Biochemist: What are we starting from, and how does it sit? I have a nanobody against a DUF2147 domain-containing protein from Mucilaginibacter.

Target: MEKLLTLRGLGITLLLTLFAANGIATSSNCDQIIGTWMGSEKNIVVQVYKDGDSFKASIVWFDDSDDKSKPMDTRLDYKNPDKSLRTRKVLGMQVLKNLEYNTSSNSWENGVIYDAKNGHEWNSCASIDKEGILKVTGYWHFKFIGKSIKFNRISSSDRLLTSR

Starting nanobody: EVQLVESGGGLVQPGGSLRLSCAASGFTFSAAIMYWVRQAPGKGLEWVSEISIDGTETKYPDSVKGRFTISRDNAKNTLYLQMNSLRPEDTAVYYCAKFVFRPSGGTYDYRGQGTLVTVSS

Structure prediction before any mutation:
């Protein structure tokens, strides 16, 4: 019956419409990584943004309670192997770059993560699970040997505004 | 010391335009997520716009989408709000704000003194 084909076509259309109503169908899956993300240990926040055809991320906050004499705004990237970069602030520094979305795996691949604690770069990849948790993996040769950091999205629409 | 100084408010007729500015100092502006909020007389605070640290990602509520444009100049430590097609319901004190994170998972903002926008015939 034409109604069965119509229901299957309408069901596919409704599914796409529901994604568009939720803002998913109009933004590609590659853009789902864009946002503000807090590490699961609650000691770092990064913002992910687009850079041409790839994605990068910068530090927008980190916990500075380990050394009260060095507030977050004063800490420098002094272990960087490039001496010309050692006077840049850690706050605002790019820590992820070149992440490229792969439609086949629904993941971001071929990126680079910078570890300022050691002054080292690692290969990087990322994925978002069905609960919306961002997992960023840094690895040298093989992903299964890498270290992963999980991030929770911080939504601007759910932010608590306090008085001045 | 964090300082946010808004300017550019005033009296404007419905359908008019204004450009708000916010001069920022005392923090690393280029690493701060910035936004505009407003408070109409007798009302609570309303989010008006948000902008990413590099200026490439912006967000607006439906009430202002398509009429307002947030922008930033990180070299000048300045945040902007271009407001077009203004309506009487846009009448409010407008504040620029800096997003502040805490380890406890709570967040709050730091705001300036505000600039009054009045849309009236």
């Amino acid at each position: 019956m034409e109604k069965l084909l119509t229901l299957r076509g309408l069901g596919i259309t409704l599914l796409l419409t529901l994604f568009a109503a939720n803002g998913i169908a109009t933004s590609s899956n590659c853009d789902q990584i864009i946002g503000t993300w807090m590490g699961s240990e609650k000691n770092i926040v990064v913002q992910v943004y687009k850079d041409g055809d790839s994605f990068k991320a910068s530090i927008v906050w980190f916990d500075d309670s380990d050394d009260k004499s060095k507030p977050m705004d004063t800490r420098l990237d002094y272990k960087n192997p490039d001496k010309s970069l050692r006077t840049r602030k850690v706050l605002g520094m790019q820590v992820l770059k070149n992440l490229e979305y792969n439609t086949s795996s629904n993941s971001w691949e071929n990126g680079v993560i910078y570890d300022a604690k050691n002054g080292h770069e690692w290969n990087s990849c990322a994925s978002i699970d069905k609960e919306g948790i961002l997992k960023v993996t840094g690895y040298w040769h093989f992903k299964f040997i890498g270290k992963s950091i999980k991030f929770n999205r911080i939504s601007s629409s759910d932010r608590l505004l306090t008085s001045r | 010391e964090v300082q946010l100084v808004e300017s550019g408010g005033g009296l404007v007729q419905p359908g008019g335009s204004l450009r708000l500015s916010c001069a920022a100092s005392g923090f690393t502006f280029s690493a701060a997520i910035m936004y505009w909020v407003r408070q109409a007389p007798g009302k609570g605070l309303e989010w008006v716009s948000e902008i990413s640290i590099d200026g490439t990602e912006t967000k607006y509520p439906d009430s202002v989408k398509g009429r307002f444009t947030i922008s930033r100049d990180n070299a000048k430590n300045t945040l902007y709000l271009q407001m077009n097609s203004l309506r009487p319901e846009d009448t409010a004190v407008y504040y620029c704000a800096k997003f502040v994170f805490r380890p406890s998972g709570g967040t709050y903002d730091y705001r300036g003194q505000g600039t009054l926008v009045t849309v009236s015939s």

Structural biologist: Every structure and binding effect here is computed, not measured. Numbering runs sequentially along each chain, without an antibody scheme. The nanobody's CDR1 lies by target K89 and L91, its CDR2 by Q47 and Y49, and its CDR3 by W61 and I154. Its framework meets the target's C-terminal tail.

Biochemist: Binder F27, in CDR1, only grazes target D73. F27R: keep or toss, binding-wise?

Structural biologist: Toss; predicted binding worsens sharply, and no reliable pose emerges. That faint contact can't explain it, but the phenylalanine may support CDR1's shape.

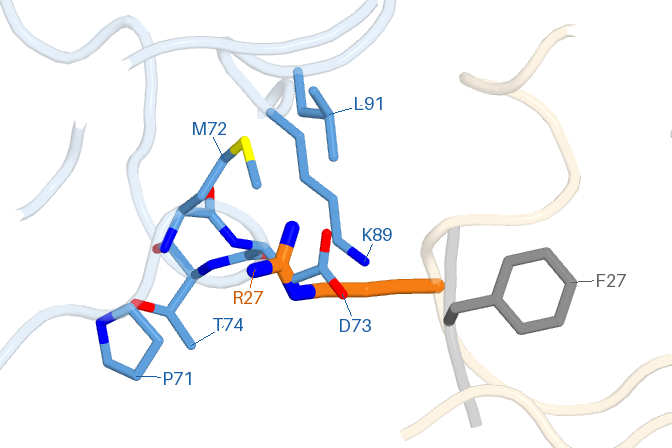
F27R laid onto the parent's pose near target D73, K89 and L91, with the old side chain gray, the new orange and target residues blue. The close-ups each come from a single predicted structure, whose polar contacts are dashed; the text counts only contacts that most of the models share.

Biochemist: In CDR3, F101 nestles among target T36, V45, V60, W61 and I154, while T107 skims target R159. How would F101Q with T107D change the interaction?

Structural biologist: It would be expected to weaken it greatly. The mutant can't be placed confidently. Losing a ring from a largely hydrophobic patch is a plausible cause, though neither substitution is isolated.

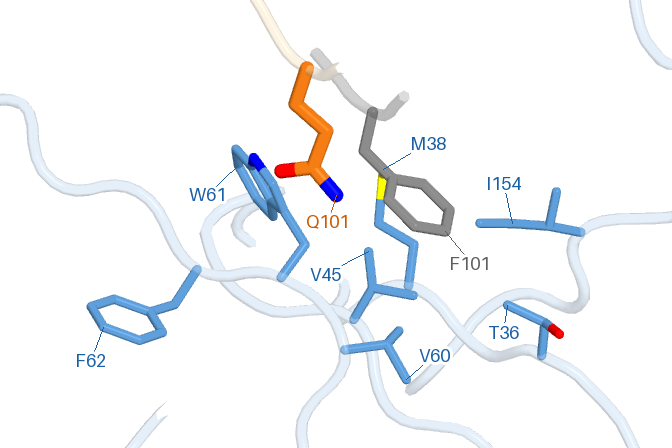
F101Q laid onto the parent's pose among target T36, V45, V60, W61 and I154.

Biochemist: T28 in CDR1 hydrogen-bonds to target D73 and K89. What happens if we go with T28Q?

Structural biologist: Nothing really; modelled binding is roughly unchanged. Glutamine bonds to the backbone of target L91 instead, apparently an even trade. The parent keeps threonine.

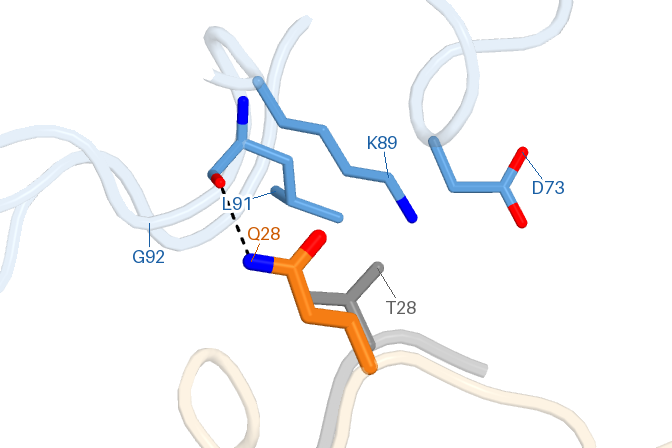
T28Q with target D73, K89 and L91.

Biochemist: P103 in CDR3 rests on target W61. Characterise the effect of P103R.

Structural biologist: Favourable: predicted binding improves greatly, and this becomes the parent. Arginine still lies against W61, forms a salt bridge with target D63, and hydrogen-bonds to the backbones of target E41 and K42. Binder F101 also gains a backbone bond to W61. Arginine's reach and positive charge seem well matched to these oxygen atoms.

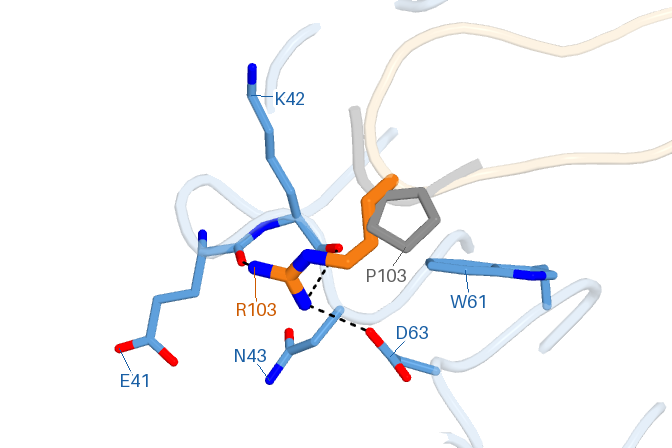
P103R with target E41, K42, W61 and D63.

Biochemist: A31 in CDR1 sits against target L91. Is A31H a gain or a loss, in your view?

Structural biologist: Seemingly a large loss, as the prediction finds no dependable pose. A ring may not fit where a methyl group does.

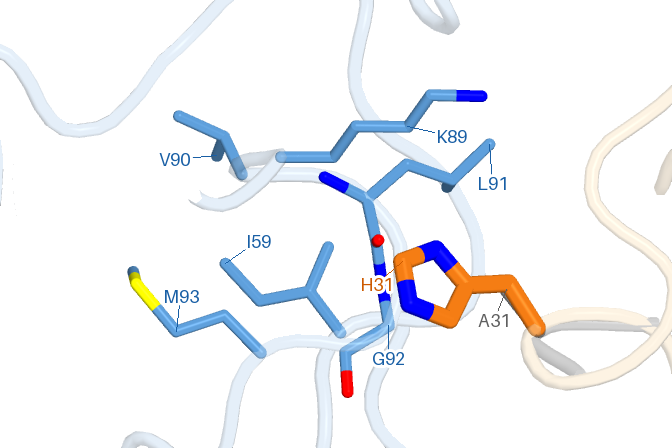
A31H laid onto the parent's pose beside target K89, L91 and G92.

Biochemist: Binder R103 holds target D63, W61 and the E41 and K42 backbones. R103Y: keep or toss?

Structural biologist: Toss; computed binding is far worse. Tyrosine merely brushes target W61, D63 and S65, and binder I53 loses touch with target Y49. Like proline, it can't form the salt bridge, so bulk alone appears insufficient.

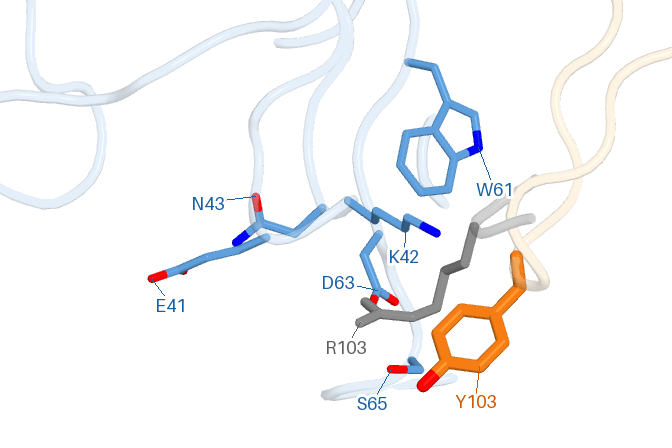
R103Y with target W61, D63 and S65.

Biochemist: D54 in CDR2 leans on target Y49. How would D54V change the interaction?

Structural biologist: It is predicted to strengthen it, so V54 joins the parent. The partner is still Y49, whose ring probably suits a small nonpolar neighbour better than a carboxylate.

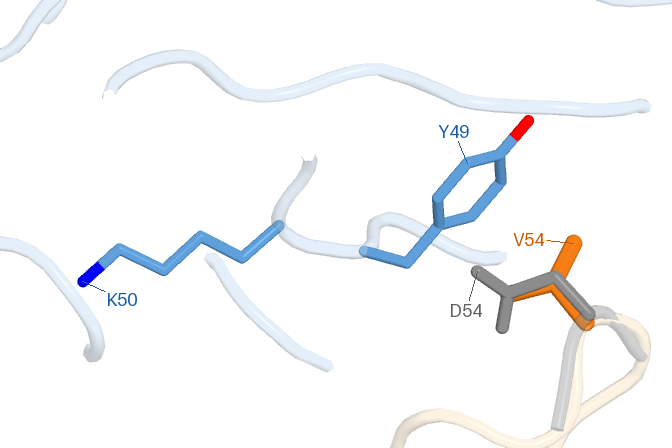
D54V with target Y49 and K50.

Biochemist: In CDR3, G106 grazes target S163, and Y108 lies against target R159 and L160. What happens with G106A plus Y108L?

Structural biologist: Predicted binding hardly moves, so the parent stands. A106 has no lasting contact, while L108 retains L160, which may be enough.

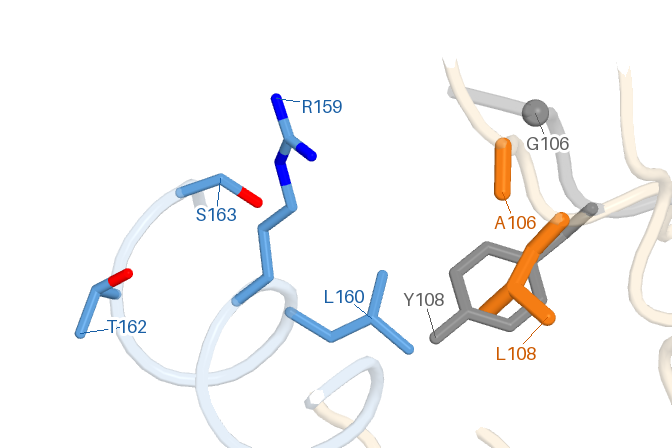
G106A and Y108L with target R159, L160 and S163.

Biochemist: Characterise G106A alone, replacing that glycine near target S163.

Structural biologist: Neutral: modelled binding is essentially unaltered, and glycine stays. Alanine again finds no steady partner. Elsewhere, binder Y35 picks up target L161 and binder E57 picks up target Y49 and K50, while binder R103 and Y108 slip off target W61 and L160 respectively. These shifts may cancel.

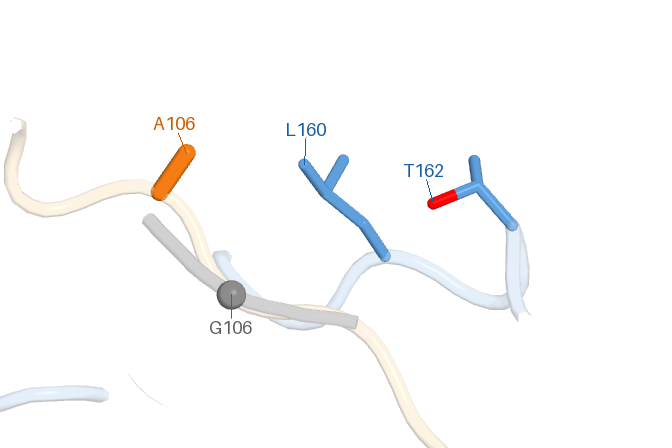
G106A with target L160 and T162.

Biochemist: In CDR3, R102 brushes target M38 and W61, and T107 rests on target S163. Is R102S with T107V a gain or a loss?

Structural biologist: Seemingly neither; a predicted wash, so neither is kept. The pose shifts, S102 brushes the same pair, V107 skims target T162, and binder Y110 leaves target R164. The lost contacts probably contribute little.

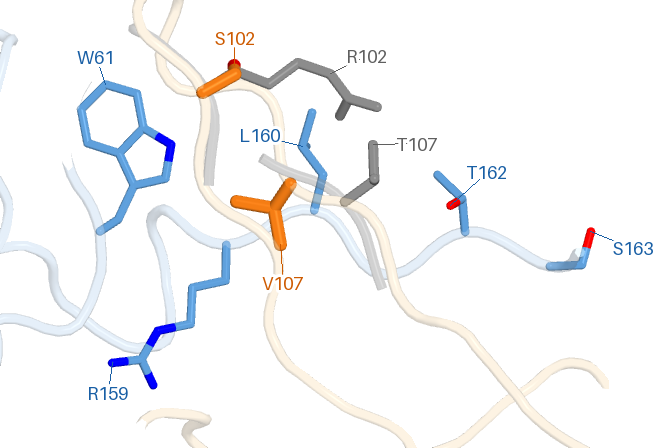
R102S and T107V with target W61, T162 and S163.

Biochemist: In the parent, CDR3's Y110 lies against target R164. Y110V: keep or toss?

Structural biologist: Either. Computed binding is about the same, and tyrosine stays. Valine makes no persistent contact, suggesting that this packing is dispensable.

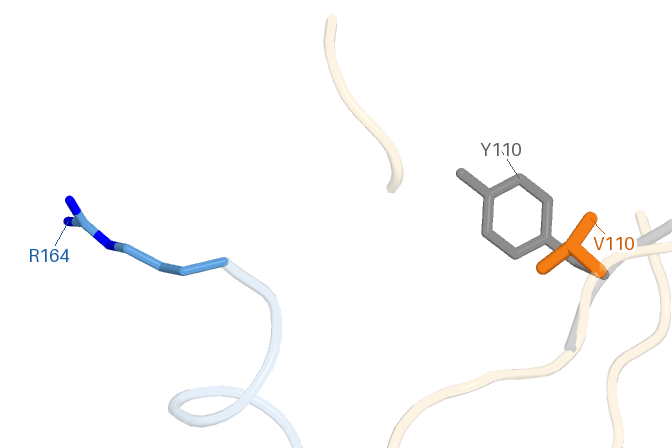
Y110V with target R164.

Biochemist: I33 in CDR1 sits against target Q47. How would I33H change the interaction?

Structural biologist: It is predicted to weaken it severely, leaving no trustworthy pose. A polar ring may fit poorly in the space isoleucine fills.

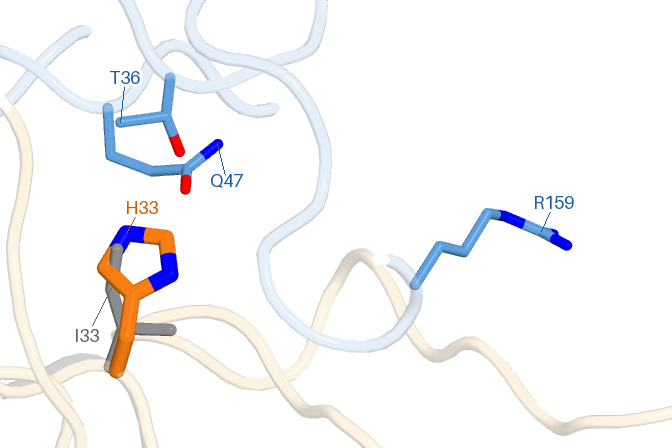
I33H with target T36, Q47 and R159.

Biochemist: E50 in CDR2 forms a salt bridge with target R159. What happens with E50L?

Structural biologist: Modelled binding gets much weaker. Leucine has no stable partner, and binder R111 replaces Y110 against target R164, bringing like charges together. Losing the salt bridge is the likely main cost.

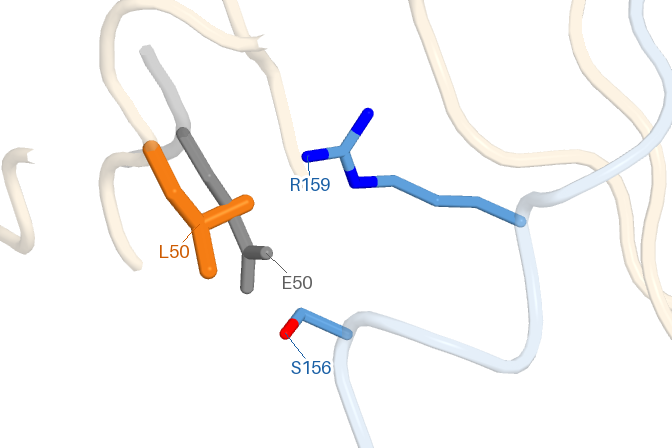
E50L with target S156 and R159.

Biochemist: Binder V54 leans on target Y49. Characterise the effect of V54Y.

Structural biologist: Unfavourable: predicted binding suffers, so valine stays. Tyrosine keeps Y49 and adds a hydrogen bond to target S58, so the contacts don't explain the drop. Perhaps the site prefers something compact.

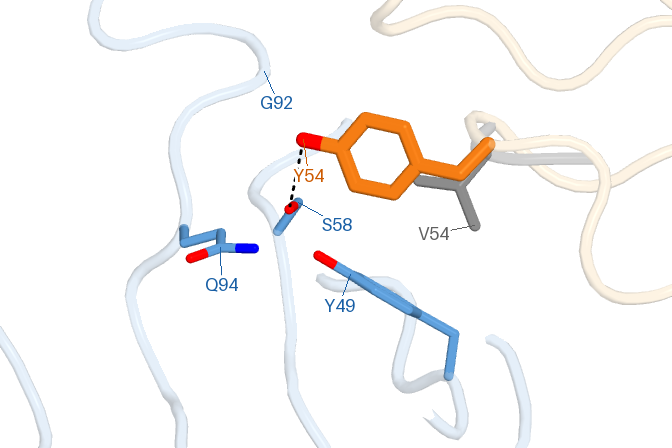
V54Y with target Y49 and S58.

Biochemist: Binder T107 rests on target S163. Would you call T107S a gain or a loss?

Structural biologist: Neither, by the prediction, and the parent is unchanged. Serine lets go of the target, again suggesting that this contact matters little.

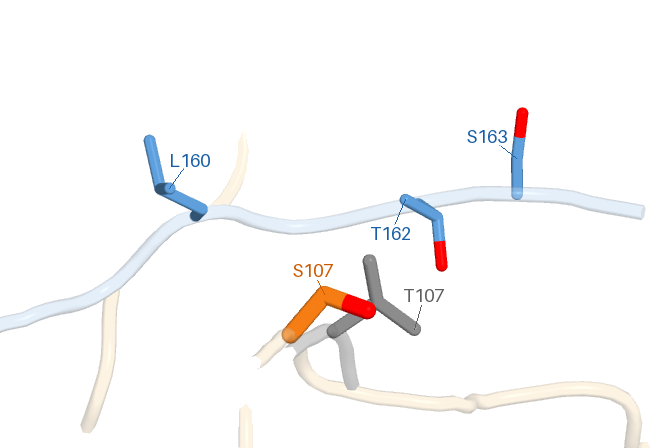
T107S with target L160, T162 and S163.

Biochemist: S52 in CDR2 just reaches target Q47, and binder Y108 lies against target R159 and L160. S52N with Y108L: keep or toss?

Structural biologist: Keep; predicted binding improves. N52 lightly touches target Q47 and Y49, L108 settles on target L161, and binder K59 gains a hydrogen bond to target S156. Y108L is neutral alongside G106A, which points to S52N or the combination, but no mutant tests S52N alone.

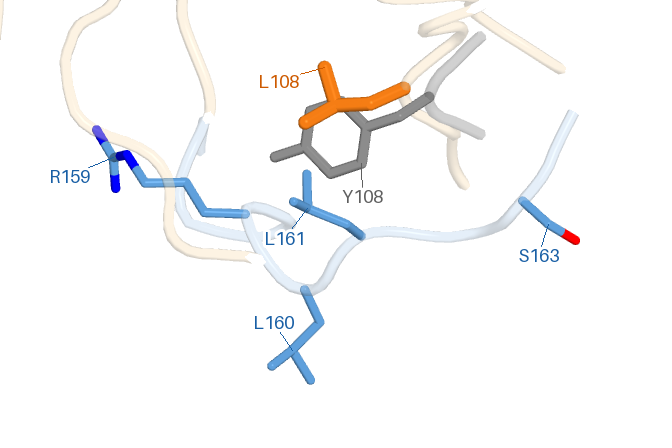
Y108L with target R159, L160 and L161.

Biochemist: Which design ranks highest overall?

Structural biologist: That one, carrying S52N, D54V, P103R and Y108L. Its predicted binding is far better than the starting design's, and its interface is modelled with confidence.

Final nanobody: EVQLVESGGGLVQPGGSLRLSCAASGFTFSAAIMYWVRQAPGKGLEWVSEINIVGTETKYPDSVKGRFTISRDNAKNTLYLQMNSLRPEDTAVYYCAKFVFRRSGGTLDYRGQGTLVTVSS

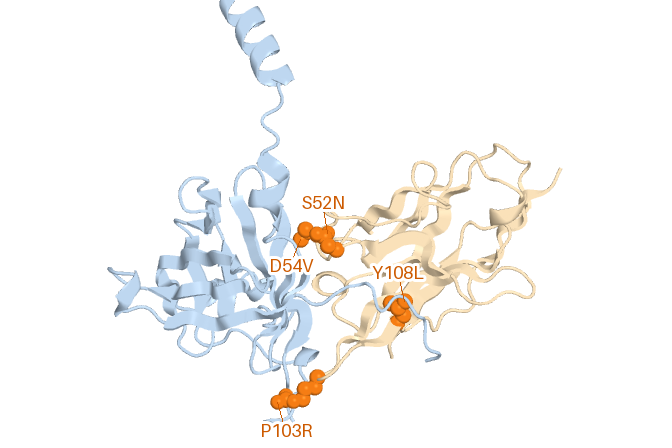
The whole final complex, with the target pale blue, the binder pale orange and side chains that differ from the start as orange spheres.

Biochemist: So what does this target want from a binder?

Structural biologist: The predictions favor two charged anchors on the binder: arginine at 103, for target D63 and the K42 backbone, and glutamate at 50, for target R159 and S156. Binder F101 appears to supply the hydrophobic centre, though it is only changed as part of a pair. Compact nonpolar side chains suit three other spots: alanine at 31 against target L91, isoleucine at 33 against target Q47, and valine at 54 against target Y49. Binder N52 and L108 are favored together.

They disfavor removing either anchor, putting histidine at 31 or 33, enlarging 54 to tyrosine, or swapping F27 for arginine despite its slight contact. Binder positions 28, 102, 106, 107 and 110 tolerate some substitution, with no predicted gain.